The target was an FHA domain-containing protein from a Verrucomicrobiales bacterium.

Target sequence: MRSRMGIQISYQFKGRWKIRQFGDNQVVIGRPNSQSSVDIDLSPDTTVSRLHARIWSDKGQFWVEDLDSRYGTTVNGGKLVGRTKVSNQDTIVIGETTVKVDDLPANE

Starting antibody Fv, numbered sequentially along each chain: VH: EVQLVQSGAEVKKPGSSVKVSCKASGYTFTSKSINWVRQAPGQGLEWMGEILPKLDIAFYAQKFQGRVTITADKSTSTAYMELSSLRSEDTAVYYCARRRRFPGGGGIFIYWGQGTTVTVSS VL: DIQMTQSPSSLSASVGDRVTITCRISENIYNRLAWYQQKPGKAPKLLIYAASNLLDGVPSRFSGSGSGTDFTLTISSLQPEDFATYYCQHNYTDDGTFGQGTKLEIK

Predicted structure:
Amino acid sequence: MRSRMGIQISYQFKGRWKIRQFGDNQVVIGRPNSQSSVDIDLSPDTTVSRLHARIWSDKGQFWVEDLDSRYGTTVNGGKLVGRTKVSNQDTIVIGETTVKVDDLPANE
Amino acid sequence: EVQLVQSGAEVKKPGSSVKVSCKASGYTFTSKSINWVRQAPGQGLEWMGEILPKLDIAFYAQKFQGRVTITADKSTSTAYMELSSLRSEDTAVYYCARRRRFPGGGGIFIYWGQGTTVTVSS
Amino acid sequence: DIQMTQSPSSLSASVGDRVTITCRISENIYNRLAWYQQKPGKAPKLLIYAASNLLDGVPSRFSGSGSGTDFTLTISSLQPEDFATYYCQHNYTDDGTFGQGTKLEIK
């Protein structure tokens, strides 16, 4: 039986929400330069580091972790130290960008 | 106490490569990026790149892309910087460095290795 | 890319003098600037972060000011141990760009 692991990421920086969907179990978030890549590029938020945070799914549970970013990551206003469990009820802030995680829609 | 201890000085010929090590202690090695910064004689400080050991993900300054490789060995808590196709202008002191996050100030380099002098000459 | 210009590039002064070193940035970096001191053969030492916050253990004769594009490091009364090279660095982006340095020498 084939596992259908996936992650939906919604994010907003001074504007409309954007939605990305990923089939992998890990999403790396940052603000890369021209010589690097991450799964989600949060430009133009200058407070986001090149390698800022990751969100992943493990055994049906979402996790978030700050990757030694310059300005940190928060969940519901609390600064992350180490990895933290999250759900679609939690608000993640990466730099100054608001981020939400959810399961992929069932019809996909 | 955070410490970064680097390998010793090297003398290299043009066209060769150098690999500098940076052994970290006093913190969880995998959780913090190690950065490389160089300083040519009489010149300023120049950021070369970084690695986060936990994910084995490296980033490079555009100037060094294609010539620099930054790696980490989690089992020995050691980061490496390798610079290839050496030229005389690569003569410099090479530092490893780590940031600390300061309230209101962000992540700023506060922990530095002692530096490794690399001399490129014929 | 963000350009940083330190002034002066070198400076001669006497013990007891007041010294001012400036750092000018090509775009608004708010307060995201640090100052370092470096002595010959040593790694840089952080003095000031976020333009004006003095690191614990750094003497109070050091101060930083400015925001936006123009920043200043001041040493109010030079001591013998202050003769060194000083660097500004922004952390507005990840590139870790440093100023060219200001060498402070004994007159």
């Amino acid at each position: 039986m084939r596992s259908r692991m996936g992650i939906q990421i919604s994010y907003q920086f001074k504007g409309r929400w954007k939605i990305r969907q990923f089939g992998d179990n890990q999403v790396v978030i940052g603000r890369p330069n021209s010589q690097s890549s991450v799964d989600i590029d949060l430009s133009p938020d200058t407070t986001v580091s090149r390698l800022h945070a990751r969100i992943w799914s493990d055994k049906g549970q979402f996790w978030v972790e700050d990757l030694d970013s310059r300005y940190g990551t928060t969940v519901n206003g609390g600064k992350l130290v180490g990895r933290t469990k999250v759900s679609n009820q939690d608000t993640i802030v990466i730099g100054e960008t608001t981020v939400k995680v959810d399961d992929l829609p069932a019809n996909e | 106490e955070v410490q970064l201890v680097q390998s010793g000085a090297e003398v290299k010929k043009p066209g060769s490569s150098v690999k500098v090590s940076c052994k970290a202690s006093g913190y969880t090695f995998t959780s913090k990026s190690i950065n490389w910064v160089r300083q040519a004689p009489g010149q300023g400080l120049e950021w070369m790149g970084e690695i986060l050991p936990k994910l084995d993900i490296a980033f490079y300054a555009q100037k060094f892309q294609g010539r620099v490789t930054i790696t980490a060995d989690k089992s020995t808590s050691t980061a490496y910087m390798e610079l290839s196709s050496l030229r005389s202008e690569d003569t410099a002191v090479y530092y490893c460095a780590r940031r600390r996050r300061f309230p209101g100030g962000g992540g700023i380099f506060i922990y530095w290795g002692q530096g490794t002098t690399v001399t490129v000459s014929s | 890319d963000i350009q940083m210009t330190q002034s002066p590039s070198s400076l001669s002064a006497s013990v007891g003098d007041r010294v001012t070193i400036t750092c000018r940035i090509s775009e608004n970096i708010y307060n995201r600037l640090a100052w370092y001191q470096q002595k010959p053969g040593k790694a840089p030492k952080l003095l000031i972060y976020a333009a004006s916050n003095l690191l614990d253990g750094v003497p109070s004769r050091f101060s930083g000011s400015g925001s936006g594009t123009d920043f200043t490091l001041t040493i109010s009364s030079l001591q013998p141990e202050d003769f060194a090279t000083y660097y500004c660095q922004h952390n507005y982006t990840d590139d870790g760009t440093f100023g060219q340095g200001t060498k402070l020498e004994i007159k």

All structures and outcomes described here were predicted by a model, and none was measured experimentally.

## Variant 1: light-chain position 93

Light-chain T93D, in CDR-L3, improved predicted binding over the starting design. The threonine had only grazed target R31 and R70, and the aspartate did the same while also brushing target T46. A negative charge near these arginines may have been favorable, but no salt bridge formed and the contacts did not clearly explain the gain. This variant became the current lead.

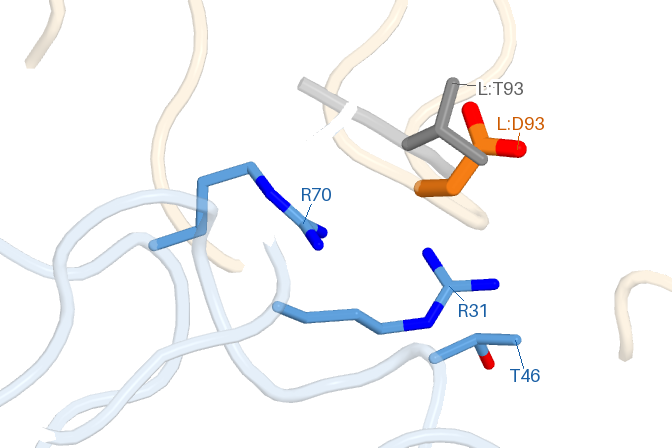
Light-chain T93D is shown with target R31, T46 and R70, with the old side chain in gray, the new one in orange and target residues in blue. Each close-up shows one of several predicted models, with close polar atoms joined by dashes; the text counts only contacts that most of the models share.

## Variant 2: light-chain position 92

With light-chain Y92L, computed binding went up again. Both side chains rested against target T46, but the residue's backbone hydrogen bond moved from T46 to target R31, and the backbone of light-chain D93 gained one to target R70. The smaller leucine may have let CDR-L3 settle differently against the target loops. The substitution was carried forward.

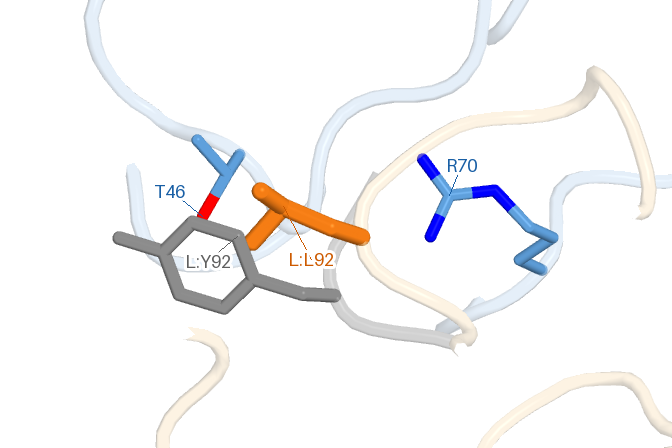
Light-chain Y92L is shown with target T46 and R70.

## Variant 3: heavy-chain positions 33 and 110, light-chain position 93

Heavy-chain S33K + I110Y, together with the reversion light-chain D93T, was predicted to boost binding. In CDR-H1, the serine had offered only a backbone hydrogen bond to target D68. The lysine kept it, lay against D68 and hydrogen-bonded to the backbone of target L51, L67 and D68, as suits a long side chain ending in a donor group.

Heavy-chain position 110 had no stable target contact before or after, and light-chain T93 gave up the backbone bond to target R70. The lysine was the most visible change, but its contribution was not isolated. All three substitutions entered the current lead.

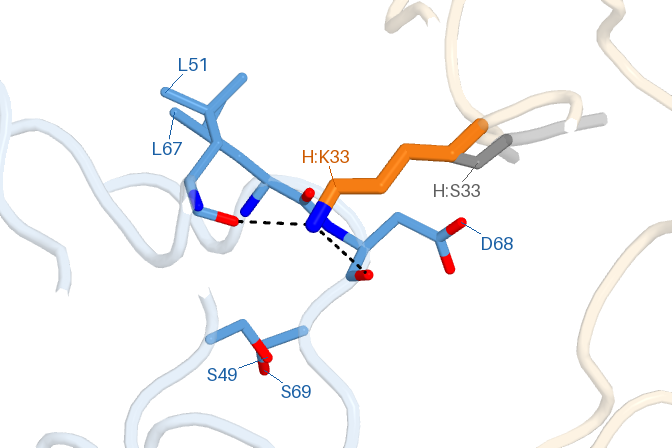
Heavy-chain S33K is shown with target S49, L51, L67, D68 and S69.

## Variant 4: heavy-chain positions 32 and 59, light-chain position 32

Predicted binding was reduced by heavy-chain K32R + F59M with light-chain R32I. The new heavy-chain arginine preserved the salt bridge to target D68. In CDR-H2, the phenylalanine had covered target P32, S36, R50 and L51, whereas methionine reached only R50 and L51. In CDR-L1, isoleucine traded a hydrogen bond to target T46 and a salt bridge to target E96 for contact with target Y71.

Heavy-chain E50 also lost its salt bridge to target R50. Poorer contact around R50 was a plausible cause, though no single substitution could be blamed, and none was kept.

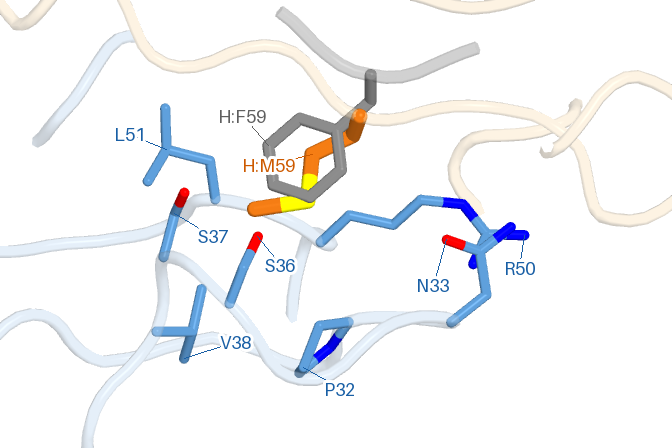
Heavy-chain F59M is shown with nearby target residues, including P32, S36, R50 and L51.

## Variant 5: heavy-chain positions 99 and 106, light-chain position 32

Heavy-chain R99D + G106F with light-chain R32K left predicted binding essentially unchanged. In CDR-H3, R99 had sat near the like charges of target R50 and R70, but aspartate met a like charge of its own in target D68. Phenylalanine, replacing a glycine that made little contact, lay against target R70 and Y71 and formed a backbone hydrogen bond to R70. The light-chain lysine lost the links to target T46 and E96. Gains and losses may have cancelled, and the current lead stood.

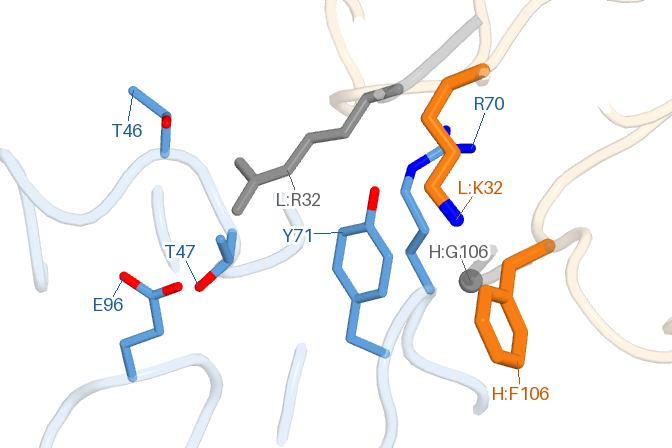
Light-chain R32K and heavy-chain G106F are shown with target T46, T47, R70, Y71 and E96.

## Variant 6: heavy-chain positions 52, 101 and 106

Computed binding held steady with heavy-chain L52F + R101K + G106D. Phenylalanine contacted target L51 and L67, as leucine had. Lysine kept the hydrogen bond to the backbone of target S69 but lost the arginine's bond to the S69 side chain and its salt bridge to target D66. The aspartate only skimmed target R70 and Y71. The D66 salt bridge thus appeared dispensable in this combination, which was not adopted.

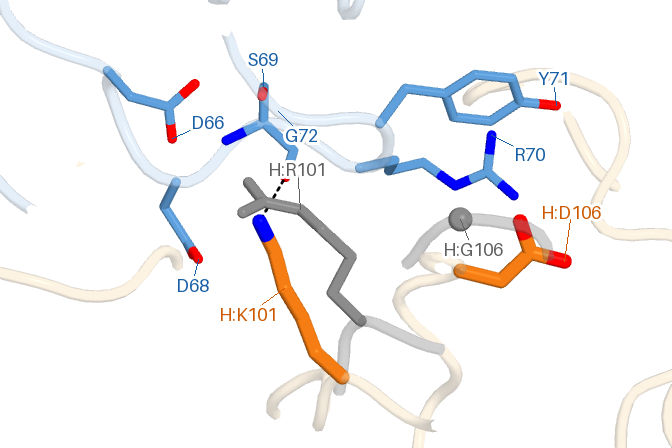
Heavy-chain R101K and G106D are shown with target D66, D68, S69, R70, Y71 and G72.

## Variant 7: heavy-chain position 31

Heavy-chain S31N made no appreciable difference to predicted binding. Both serine and asparagine made only glancing contact with target D68, suggesting that this CDR-H1 position was too peripheral for a small polar exchange to matter. Serine was retained.

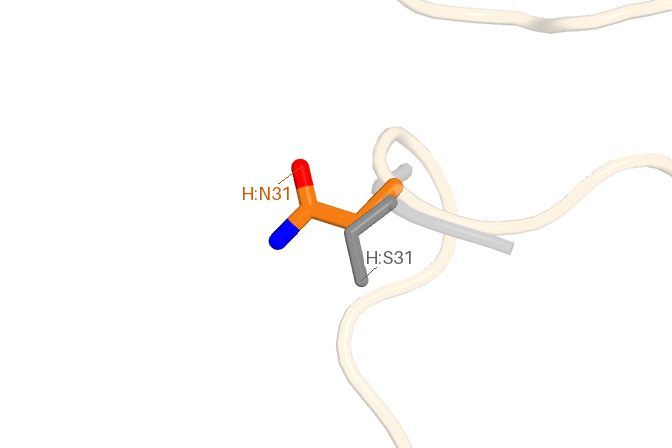
Heavy-chain S31N is shown, with no target residue close enough to be drawn.

## Variant 8: heavy-chain position 99

Predicted binding was unchanged by heavy-chain R99E. Glutamate removed the like-charge pairing with target R50 and R70, but it also gave up the arginine's contact with R70 and found no stable partner. Heavy-chain K33 meanwhile lost its hydrogen bonds to the backbone of target L51 and D68. As in variant 5, relieving an apparent repulsion brought no net benefit, and arginine stayed.

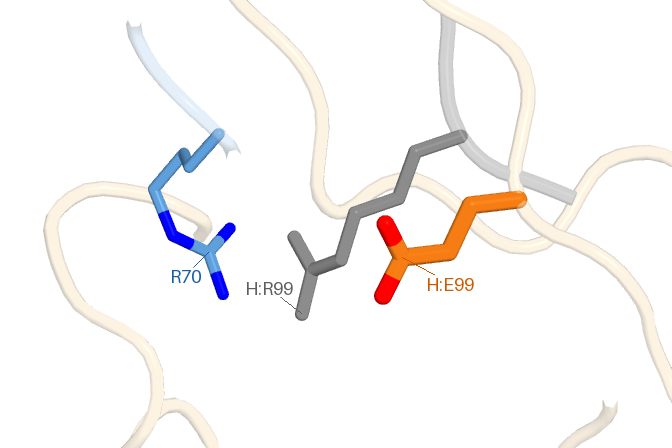
Heavy-chain R99E is shown with target R70.

## Variant 9: heavy-chain position 59

Computed binding went down with heavy-chain F59W. Tryptophan still contacted target S36, R50 and L51, and reached target N33 in place of P32. However, target R50 lost both its contact with heavy-chain W47 and its salt bridge to heavy-chain E50. Methionine in variant 4 had also coincided with the loss of that bridge, so phenylalanine probably fitted best around R50. It was retained.

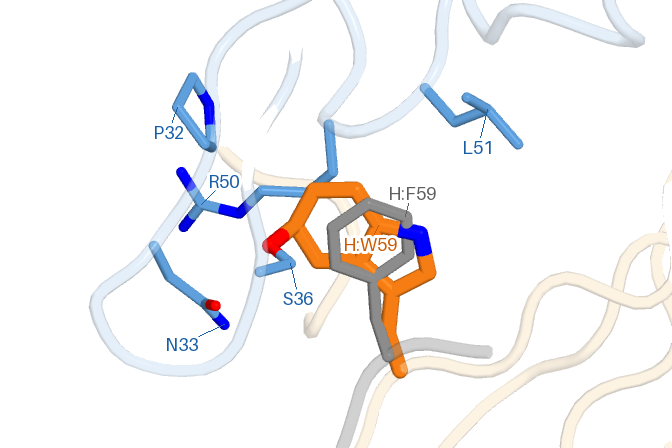
Heavy-chain F59W is shown with target P32, N33, S36, R50 and L51.

## Variant 10: heavy-chain position 33

Heavy-chain K33Y had no clear effect on predicted binding. Tyrosine kept the backbone hydrogen bond and close contact with target D68, but lacked the lysine's bonds to the backbone of target L51, L67 and D68. Those bonds were apparently replaceable, and filling the space beside D68 may have mattered more than charge. The current lead kept its lysine.

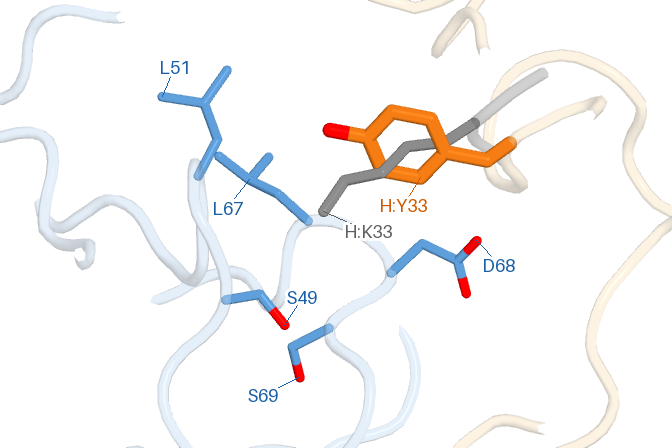
Heavy-chain K33Y is shown with target S49, L51, L67, D68 and S69.

## Variant 11: heavy-chain position 52, light-chain position 94

Heavy-chain L52M with light-chain D94Q was predicted to diminish binding sharply. The variant could not be placed reliably on the target, so its new contacts were unknown. In the current lead, light-chain D94 formed salt bridges to target R50 and R70 and hydrogen bonds to target S49 and R50, while heavy-chain L52 rested on target L51 and L67. Removing the charge between the arginines seemed the likelier cause, although neither substitution was tested alone. Both were discarded.

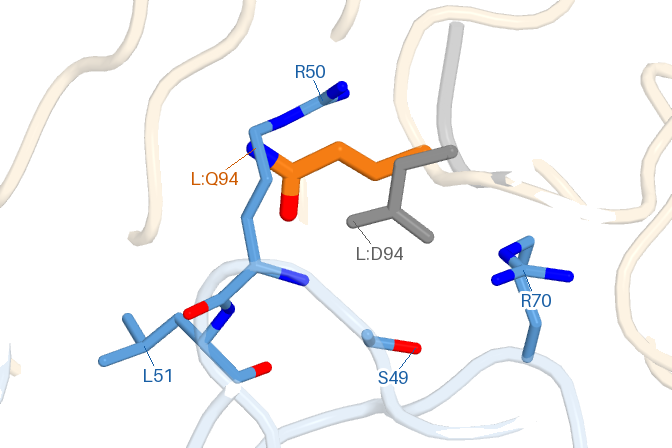
Light-chain D94Q is shown with target S49, R50, L51 and R70, with the variant superimposed on the current lead's pose.

## Variant 12: light-chain position 95

Light-chain D95Q reduced predicted binding. The aspartate in CDR-L3 had formed a salt bridge to target R50, which the neutral glutamine scarcely reached. This single substitution suggested that R50 needed negative charge here, and that a polar amide was not enough. Aspartate was kept.

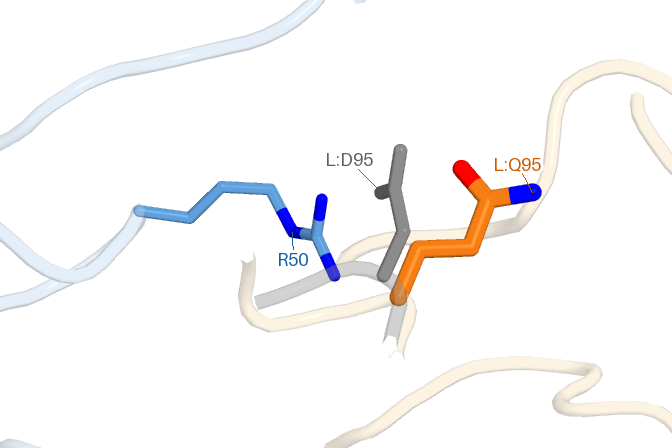
Light-chain D95Q is shown with target R50.

## Variant 13: heavy-chain position 33, light-chain positions 92 and 93

For heavy-chain K33R with light-chain L92F + T93D, computed binding stayed about level. Arginine reproduced the lysine's hydrogen bonds to target L51, L67 and D68. Phenylalanine maintained contact with target T46, and the backbones of light-chain F92 and D93 bonded to target R31 and R70, respectively. Heavy-chain W47 and L52 lost contact with target R50 and L51, perhaps offsetting those additions. The current lead was not replaced.

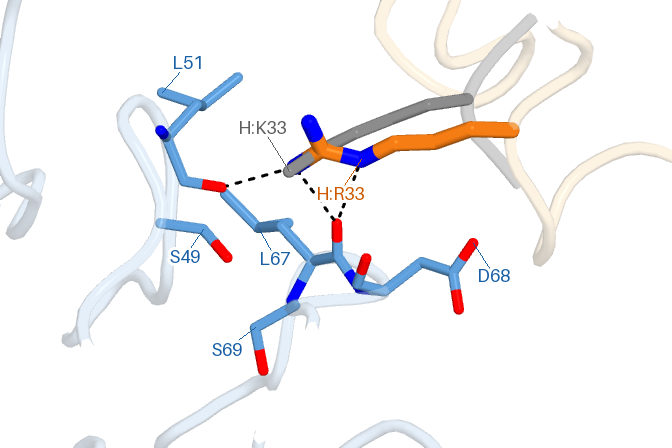
Heavy-chain K33R is shown with target S49, L51, L67, D68 and S69.

## Variant 14: heavy-chain position 57, light-chain positions 32 and 92

Computed binding went down steeply with heavy-chain I57N and light-chain R32I + L92M. Asparagine still touched target L51 but set a polar group against that nonpolar side chain. The light-chain isoleucine again exchanged the links to target T46 and E96 for contact with target Y71. Methionine left T46 and made a backbone hydrogen bond to target R70.

Target R50 again lost its interactions with heavy-chain W47 and E50. The decline could not be assigned to any one substitution, and all were dropped.

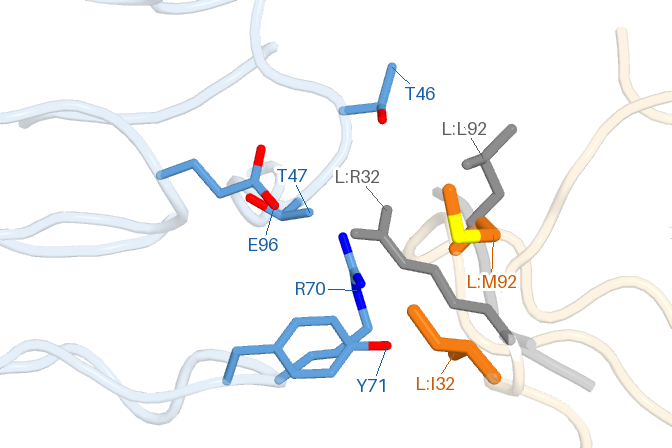
Light-chain R32I + L92M is shown with target T46, T47, R70, Y71 and E96.

## Variant 15: heavy-chain positions 52 and 55

Predicted binding was improved by heavy-chain L52Y + L55M. These CDR-H2 residues kept their partners, with tyrosine against target L51 and L67 and methionine against L67. A broad ring and a flexible nonpolar chain may have covered the leucines more closely. However, the contacts did not explain the gain, and phenylalanine at heavy-chain position 52 had brought none within variant 6. The pair was carried forward together.

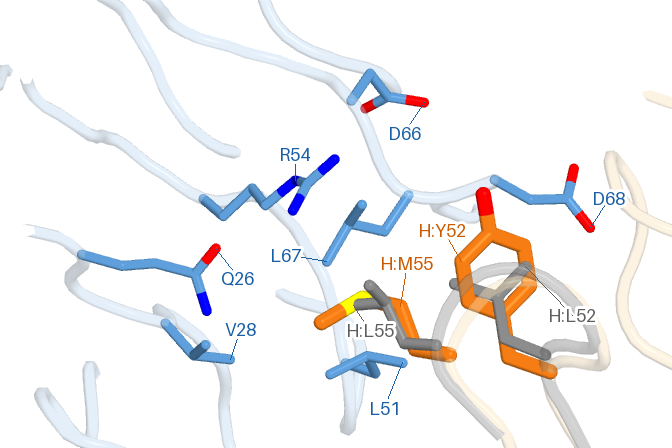
Heavy-chain L52Y + L55M is shown with nearby target residues, including V28, L51, R54, L67 and D68.

## Variant 16: light-chain position 32

Light-chain R32L left computed binding about where it was. Leucine gave up the salt bridge to target E96 and leaned against target Y71 instead. The bridge was therefore apparently not essential, which argued against its loss alone explaining variants 4 and 14. Arginine was retained.

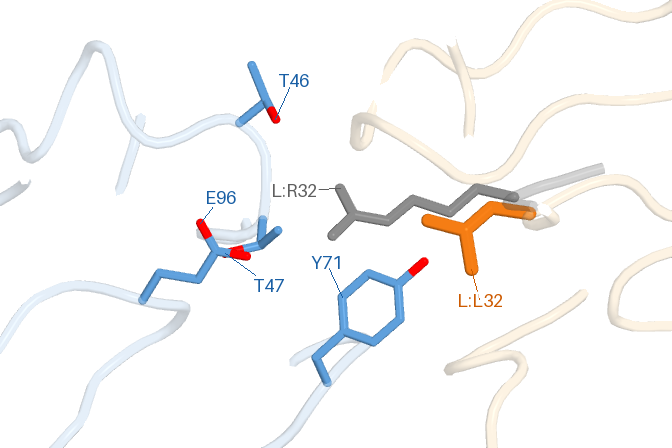
Light-chain R32L is shown with target T46, T47, Y71 and E96.

## Final design and target preferences

Variant 15 was the best design overall, with a confidently modelled interface and much better predicted binding than the start. It carried heavy-chain S33K + L52Y + L55M + I110Y and light-chain Y92L.

Final sequence: VH: EVQLVQSGAEVKKPGSSVKVSCKASGYTFTSKKINWVRQAPGQGLEWMGEIYPKMDIAFYAQKFQGRVTITADKSTSTAYMELSSLRSEDTAVYYCARRRRFPGGGGIFYYWGQGTTVTVSS VL: DIQMTQSPSSLSASVGDRVTITCRISENIYNRLAWYQQKPGKAPKLLIYAASNLLDGVPSRFSGSGSGTDFTLTISSLQPEDFATYYCQHNLTDDGTFGQGTKLEIK

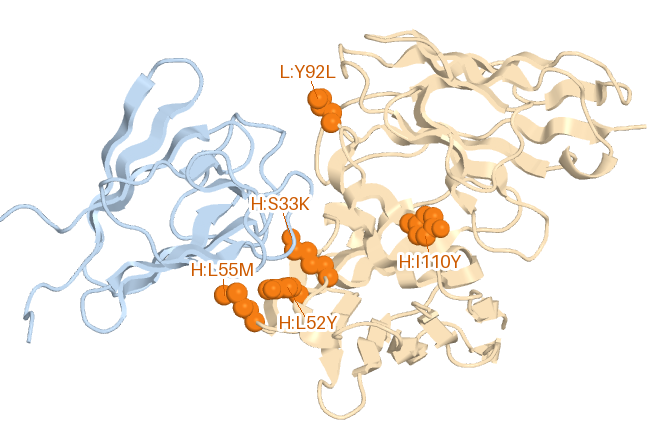
The whole final complex is shown with the target in pale blue, the binder in pale orange and the side chains that differ from the start as orange spheres.

The predictions favored acidic side chains around target R50 and R70: light-chain D94 bridging both, and light-chain D95 and heavy-chain E50 pairing with R50. Of these, only D95 was tested alone. They also favored phenylalanine at heavy-chain position 59, beside R50, and nonpolar or aromatic cover for target L51 and L67, supplied by heavy-chain Y52, M55 and I57.

Beside target D68, lysine, arginine and tyrosine all appeared acceptable at heavy-chain position 33. Against target T46, leucine was preferred to tyrosine at light-chain position 92. Salt bridges to target D66 and E96 seemed optional, and reversing the charge at heavy-chain position 99 offered no predicted gain.

The predictions argued against neutralizing the light-chain aspartates, enlarging heavy-chain F59 to tryptophan, or making changes that separated heavy-chain E50 from target R50.